Interviewer: The target is the divalent-cation tolerance protein CutA from Idiomarina: MATPIQLTLCTTDSYDSAKQLAHSLVEKKLVACVNIVPNMTSVYSWEGQIHEDPEWLMLIKSTAERLENIKSAISAIHPYDSPELISINIEDGLPDYLKWVQDSVK

The starting antibody Fv, numbered sequentially along each chain, is: VH: QVQLVQSGAEVKKPGSSVKVSCKASGYISPSSKVSWVRQAPGQGLEYLGYIAPYDGETNYNEKFKGRVTITADKSTSTAYMELSSLRSEDTAVYYCARDEVTRHGTLKFAVWGQGTMVTVSS VL: DVVMTQSPLSLPVTLGQPASISCRSSQSVINSNGANRLNWFQQRPGQSPRRLIYKALFRSSGVPDRFSGSGSGTDFTLKISRVEAEDVGVYYCMQDLQLPLTFGQGTKLEIK

Folding the sequences together gives this model.
Amino acid sequence: MATPIQLTLCTTDSYDSAKQLAHSLVEKKLVACVNIVPNMTSVYSWEGQIHEDPEWLMLIKSTAERLENIKSAISAIHPYDSPELISINIEDGLPDYLKWVQDSVK
Amino acid sequence: QVQLVQSGAEVKKPGSSVKVSCKASGYISPSSKVSWVRQAPGQGLEYLGYIAPYDGETNYNEKFKGRVTITADKSTSTAYMELSSLRSEDTAVYYCARDEVTRHGTLKFAVWGQGTMVTVSS
Amino acid sequence: DVVMTQSPLSLPVTLGQPASISCRSSQSVINSNGANRLNWFQQRPGQSPRRLIYKALFRSSGVPDRFSGSGSGTDFTLKISRVEAEDVGVYYCMQDLQLPLTFGQGTKLEIK
């Protein structure tokens, strides 16, 4: 049905911080891959006003088993006090790719 | 873009008081605290305390033993630091600083005033 | 109070060469989320302090990429990869985990 693979979404304030986080996660073998997506605009309400901020989106591919380690690693070195960090389960994909994701983490 | 403008230099006699102002221009989060830091000539930075202007909460460095009073006037976006019972060792530049507060958290001392020289001499 | 200790206190550097400044805290500055509550400020001669680094690792907006922060817990370092003439000044670390907020003694960077 669902795979053991998760896509975790995390935002940050700059390309440099996204790159630092991505390298740390991959080096620790907590994740297989991080895509860094530029040119994202976050629109939200804060203190009674609507804000628009440029942000960077990280698309993190890993396993459900690693999620708590990923949350801890990101929290330790993220520029935000309370970063956006949410996960969704991967329903299906190309078998060789899903296997590669599983084999890349420990 | 927030700017902090402080009142001008003061020359005071020992035993008197000084009150330094710090006016903000631009948007300031209601959660942003105003802190005061001083620097004696040729010396390092020393934290005095803060005020949270929206609710009036203050915190003072115990080193100053109640000689420091920090207040704010929300209607004018101005904070004040008053130091009483002045001594020659209180001669310093006095800075105000404000935090940057967003939905992502608080970054301390993101913006600094230009400083106010207070000279205490006989 | 958390005591912040910097070394060296005086740092003469040749233009174009790297510089490194150490800061040690008397106790851990890690908060409940695991983040290091450590800042670096630069004060150029005759100017107000300017925040360079927050949370030990992150450059403030407008800070050149030749500045970098590292470290965790009680030991922190500010590095300048190639010192430029405009980098002359005094550098301070500051912890913001506990009140009162406390600064290191400062490191005076000069061009020799």

Designer: Every structure and change in binding described here is predicted, not measured.

Interviewer: With H: and L: marking the binder's heavy and light chains, and target residues unprefixed, does H:T106P reduce affinity?

Designer: Yes, predicted affinity decreases. In the parent, the best design so far, this CDR-H3 threonine makes a backbone hydrogen bond to D81. The variant cannot be placed confidently on the target. Proline lacks an amide hydrogen and restricts the backbone, either of which could disturb that bond.

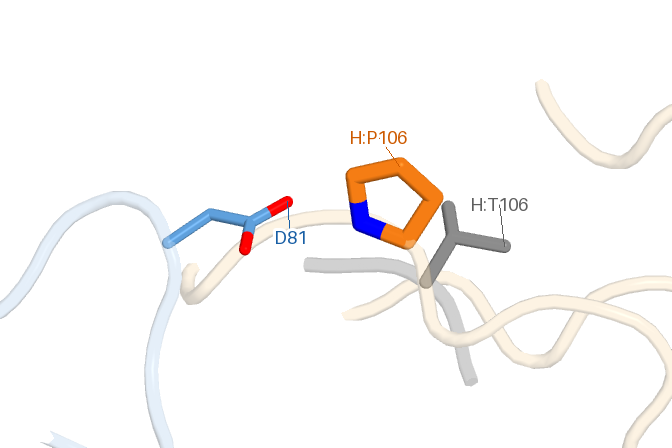
H:T106P is shown near D81, with the old side chain gray, the new one orange and target residues blue. The close-ups each come from a single predicted structure, whose polar contacts are dashed; some don't hold up in repeat predictions, and the text doesn't count them.

Interviewer: Is the H:S29T/L:L57N variant worse at binding than the parent?

Designer: Yes, it is predicted to be far worse. H:S29 in CDR-H1 hydrogen-bonds to E47, and L:L57 in CDR-L2 rests against I77. No reliable bound structure emerges for the variant. Polar asparagine may be a poor partner for isoleucine, but either replacement could be responsible.

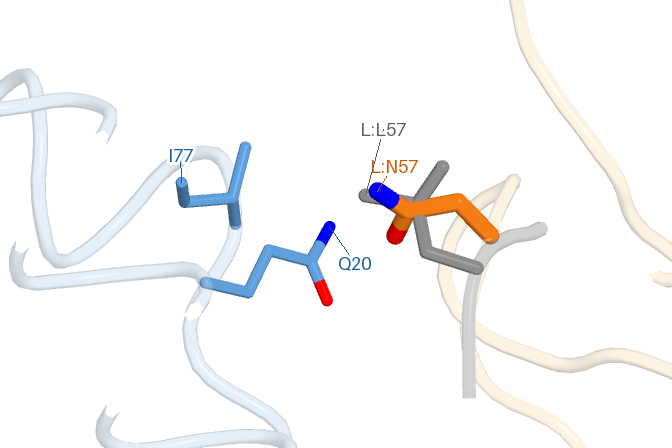
L:L57N is shown with Q20 and I77.

Interviewer: Does H:R103T compromise binding?

Designer: Yes, severely, according to the prediction. This CDR-H3 arginine lies against Y44 and W46 and forms a salt bridge with E55. The variant's placement is uncertain, but a short, neutral threonine probably can neither cover those rings nor reach the acid.

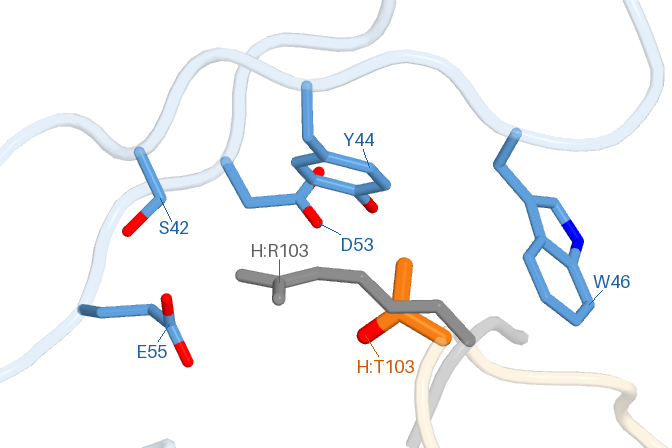
H:R103T is laid onto the parent's pose, near Y44, W46 and E55.

Interviewer: What's the likely effect of H:S31G/H:T102K?

Designer: A large predicted loss in binding. H:S31 in CDR-H1 only grazes E47, as H:T102 in CDR-H3 does W46. Such light contacts don't explain the loss, and the variant gives no dependable structure to inspect.

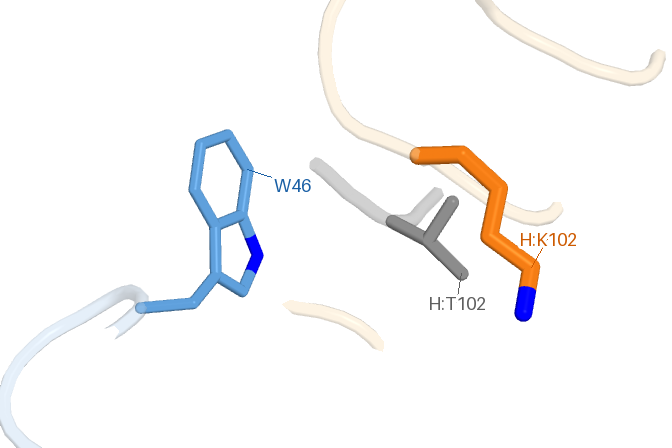
H:T102K is overlaid on the parent's pose beside W46.

Interviewer: Would you keep L:K55H or drop it?

Designer: Drop it; modelled binding suffers badly. This CDR-L2 lysine hydrogen-bonds to the backbone of H78 and Y80, leans on P79 and forms a salt bridge with D81. How the variant would sit is unclear, but histidine is shorter and mostly uncharged, so it probably cannot do the same work.

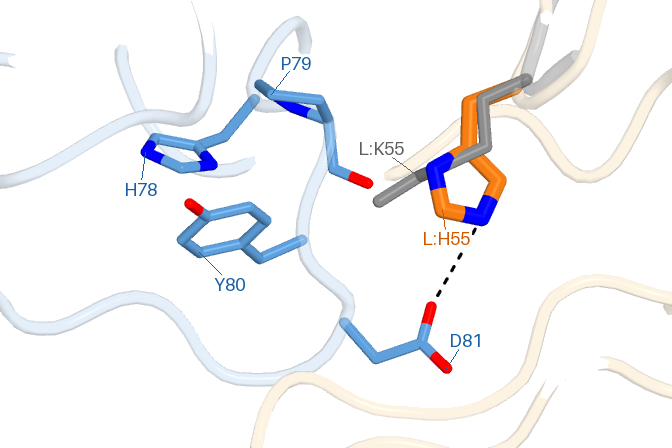
L:K55H is shown with H78, P79, Y80 and D81.

Interviewer: Which direction does affinity move with L:G34L?

Designer: Nowhere much; predicted affinity stays put. The CDR-L1 glycine just brushes A76, whereas leucine packs against S72 and A76, and L:N33 gains a hydrogen bond to the D81 backbone. The added contacts bring no clear benefit, so the parent keeps glycine.

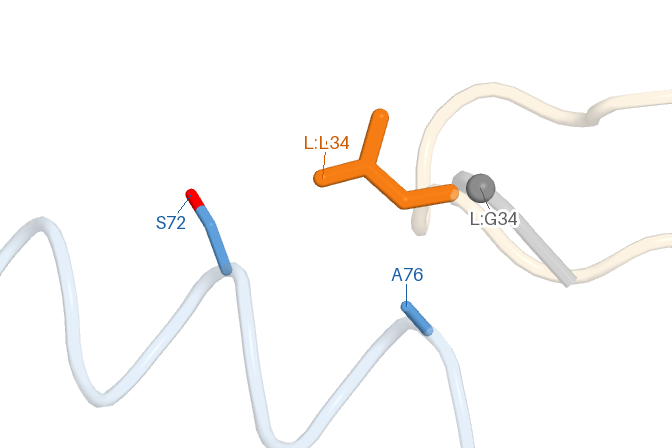
L:G34L appears beside S72 and A76.

Interviewer: Does L:A35W/L:K55W reduce affinity?

Designer: Yes, computed affinity falls sharply. L:A35 in CDR-L1 lightly touches S75 and A76, while L:K55 holds the loop from H78 to D81. The variant has no convincing placement. Losing the lysine may be enough to account for this, though bulky tryptophans could also crowd the interface.

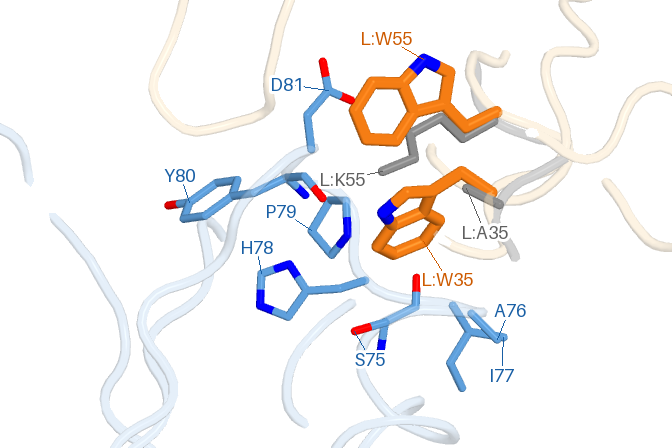
L:A35W/L:K55W is laid onto the parent's pose, alongside S75 through D81.

Interviewer: Is the L:L57W variant worse than the parent?

Designer: No, its predicted binding is about equivalent. Tryptophan sits against I77 as leucine does, and H:H104 gains a backbone-to-backbone hydrogen bond with S82. The position seems to tolerate a larger hydrophobic group without rewarding it, so leucine stays.

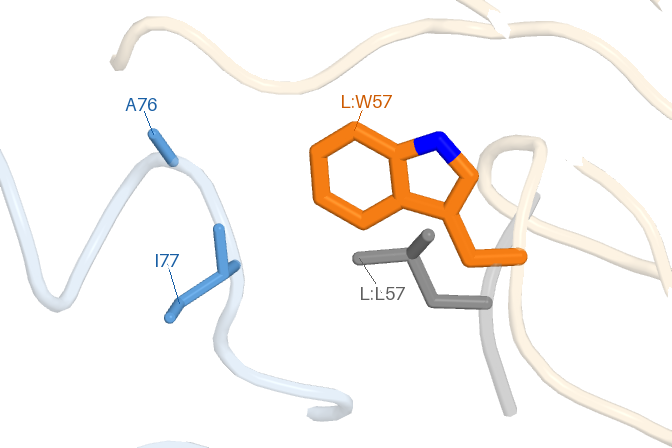
L:L57W is shown with A76 and I77.

Interviewer: Does L:K55S compromise binding?

Designer: Yes, the expected loss is large. No trustworthy complex emerges, and serine has neither the charge that pairs lysine with D81 nor its reach toward the H78 and Y80 backbone. Since a small residue fares badly too, crowding alone is unlikely to explain this position's sensitivity.

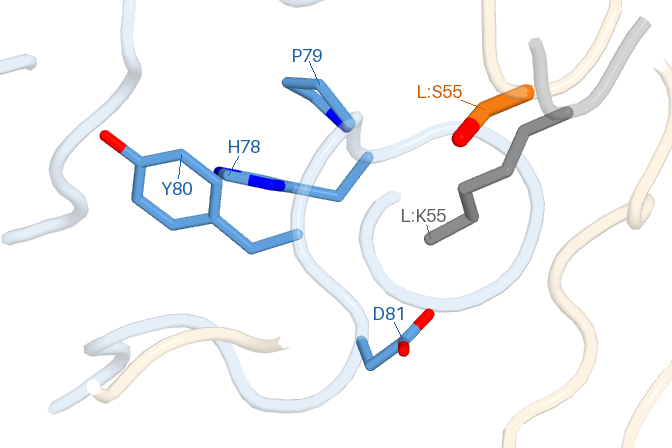
L:K55S appears with H78, P79, Y80 and D81.

Interviewer: What's the likely effect of L:N33K?

Designer: A predicted gain in binding. The CDR-L1 asparagine only skims S75, A76 and D81, while lysine hydrogen-bonds to S82 and the backbone of D81. Its length probably brings a donor within reach of that loop. This variant becomes the parent.

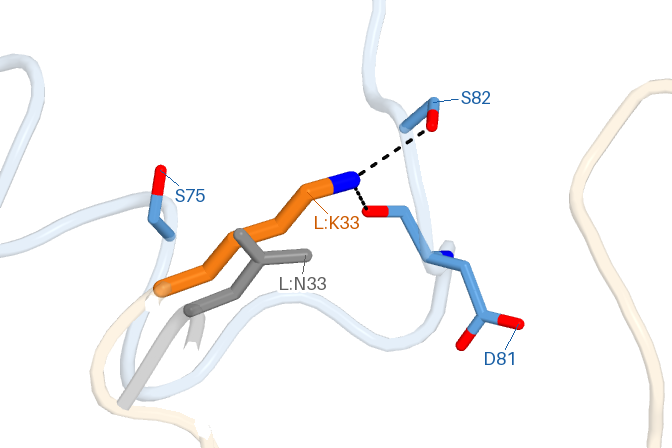
L:N33K is shown with S75, D81 and S82.

Interviewer: Would you keep H:G105K or drop it?

Designer: Keep it; modelled binding improves. The CDR-H3 glycine hardly meets D81, whereas lysine forms a salt bridge with D13. H:H104 also gains a hydrogen bond to D53, although the salt bridges from H:R103 to E55 and L:K55 to D81 disappear. On balance, more positive charge seems to suit this acidic patch. The parent now carries L:N33K/H:G105K.

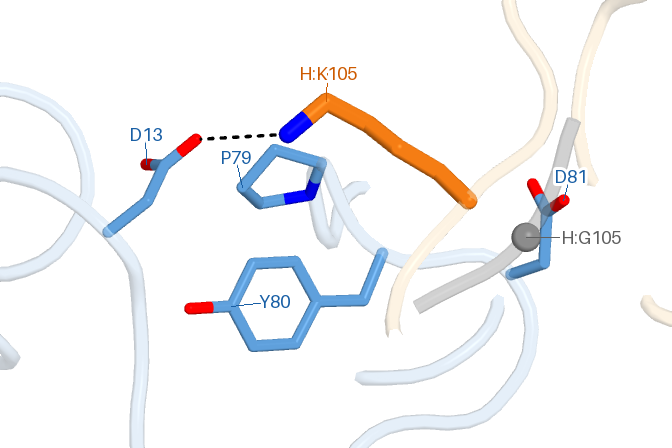
H:G105K is shown with D13, P79, Y80 and D81.

Interviewer: Which way does affinity move with L:G34V?

Designer: Downward, in the prediction. Valine, like glycine, scarcely contacts A76. Elsewhere, L:Y54 gains a hydrogen bond to D13 and L:K55 gains packing against P79, so the contacts don't explain the decline. Since leucine is tolerated in the earlier parent, valine's branching next to the backbone may be the difficulty.

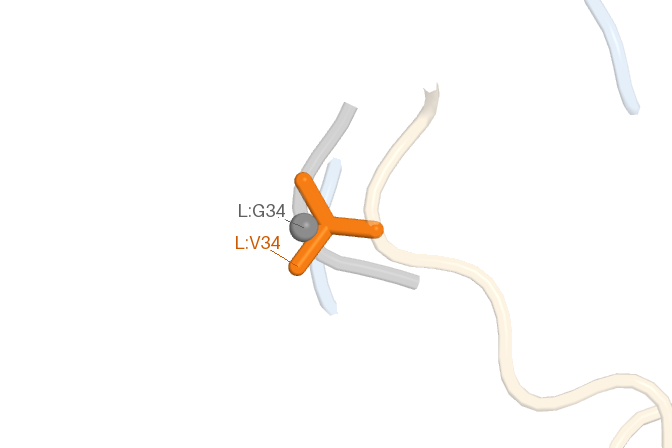
L:G34V is shown with no target residue near enough to draw.

Interviewer: Does H:K105E reduce affinity?

Designer: Yes, predicted affinity drops steeply. The parent's lysine pairs with D13, and the variant's bound arrangement is unresolved. Glutamate would put negative charge near D13 and D81. Electrostatics would fit the order here, with lysine ahead of glycine and glutamate faring badly.

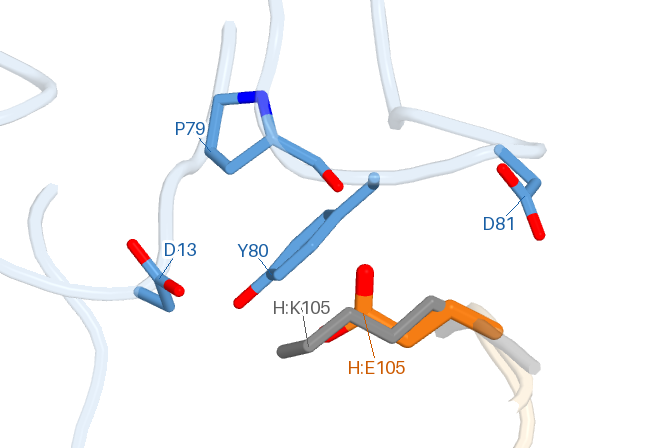
H:K105E appears with D13, P79, Y80 and D81.

Interviewer: Is the L:A35F variant worse at binding than the parent?

Designer: Yes, it is computed to be worse. Alanine makes only glancing contact with S75 and A76, while phenylalanine presses against D81. L:K55 regains its D81 salt bridge and H:Y27 packs against Q49, but L:K33 loses its hydrogen bond to the D81 backbone and L:R37 its salt bridge with D81. The ring may disrupt the polar network around that aspartate.

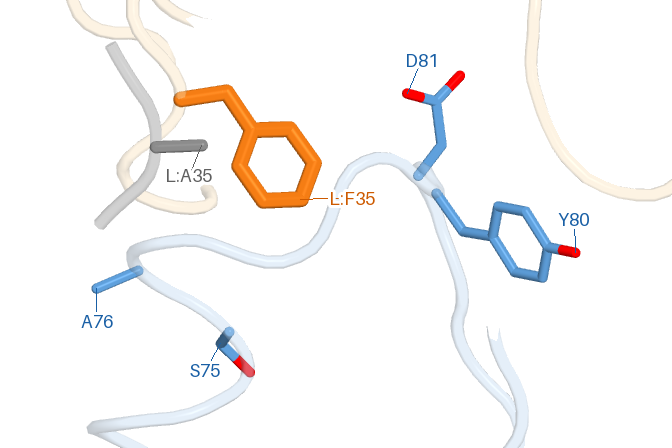
L:A35F is shown with S75, A76, Y80 and D81.

Interviewer: Does H:Y27H compromise binding?

Designer: No, predicted binding roughly matches the parent's. The CDR-H1 tyrosine hydrogen-bonds to E47, while histidine merely brushes Q49. That bond seems to contribute little, but with nothing gained, tyrosine stays.

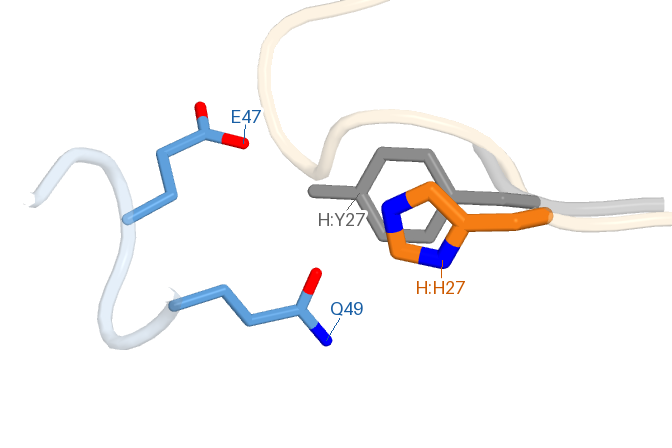
H:Y27H appears beside E47 and Q49.

Interviewer: What's the likely effect of H:P30K?

Designer: No real change in expected binding. The CDR-H1 proline rests on E47, whereas lysine hardly touches it and forms no salt bridge. Simply being near an acid is apparently not enough, and the parent keeps proline.

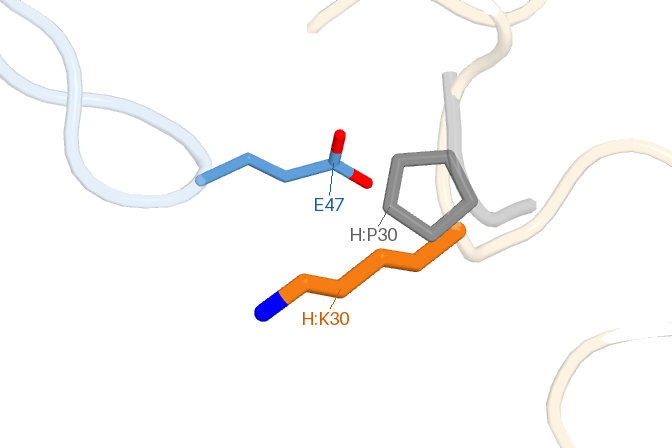
H:P30K is shown with E47.

Interviewer: Would you keep H:T106D/L:K55E or drop it?

Designer: Drop it; predicted binding suffers greatly. In this parent, H:T106 makes its backbone hydrogen bond to D81, and L:K55 bonds to the backbone of H78 and Y80. The variant cannot be positioned reliably. Glutamate cannot donate lysine's hydrogen bonds, and both new acids might repel D81, though this trial doesn't separate their effects.

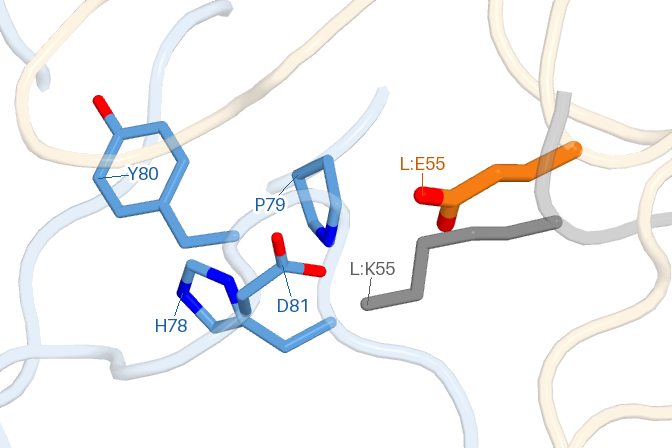
L:K55E is shown with H78, P79, Y80 and D81.

Interviewer: Which direction does affinity move with H:S31R/H:H104K?

Designer: Upward, by prediction, so both are carried forward. Where serine only grazes E47, H:R31 forms a salt bridge with it and lies against W46. H:K104 retains histidine's packing on Y80 and backbone bond with D81, trades the D53 hydrogen bond for salt bridges with D53 and E55, and adds a backbone bond with S82.

Elsewhere, H:K105 loses its D13 salt bridge and settles against D81, L:K55 recovers its bridge with D81, and L:R59 loses its bridge with D16. Better charge pairing plausibly explains the gain, but neither replacement can be credited alone.

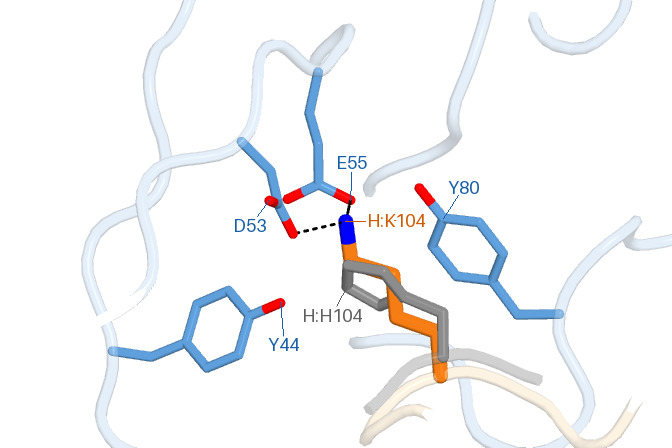
H:H104K is shown with Y44, D53, E55 and Y80.

Interviewer: Which design is best overall?

Designer: The one carrying H:S31R/H:H104K/H:G105K/L:N33K. It is predicted to bind far better than the starting Fv, and its interface is modelled with confidence. Its sequence is: VH: QVQLVQSGAEVKKPGSSVKVSCKASGYISPRSKVSWVRQAPGQGLEYLGYIAPYDGETNYNEKFKGRVTITADKSTSTAYMELSSLRSEDTAVYYCARDEVTRKKTLKFAVWGQGTMVTVSS VL: DVVMTQSPLSLPVTLGQPASISCRSSQSVINSKGANRLNWFQQRPGQSPRRLIYKALFRSSGVPDRFSGSGSGTDFTLKISRVEAEDVGVYYCMQDLQLPLTFGQGTKLEIK

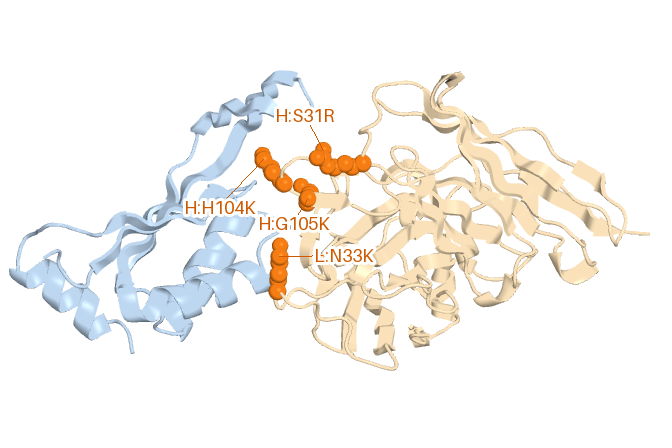
The whole final complex is shown with the target pale blue, the binder pale orange and side chains that differ from the start as orange spheres.

Interviewer: What does this target want from a binder?

Designer: The predictions favor long, positively charged side chains that reach its acidic residues and the loop backbone from H78 to S82. D81 is the hub, met by L:K33, L:R37, L:K55 and H:K104 through H:T106. Lysine is favored at L:55 and L:33, where it donates hydrogen bonds to that backbone, and at H:105. Arginine suits H:103, against Y44 and W46. Arginine at H:31 and lysine at H:104 are favored as a pair, facing E47, D53 and E55. Hydrophobic contact with I77 comes from L:F58, which is untested, and L:57, where leucine or tryptophan serves.

The predictions argue against replacing L:K55, shortening H:R103 to threonine, or bringing acids near D81. They also disfavor proline at H:106, valine at L:34 and a bulky ring at L:35. Added charge or packing is no benefit in itself: the favored designs place their new basic groups where an acid or a backbone oxygen can pair with them.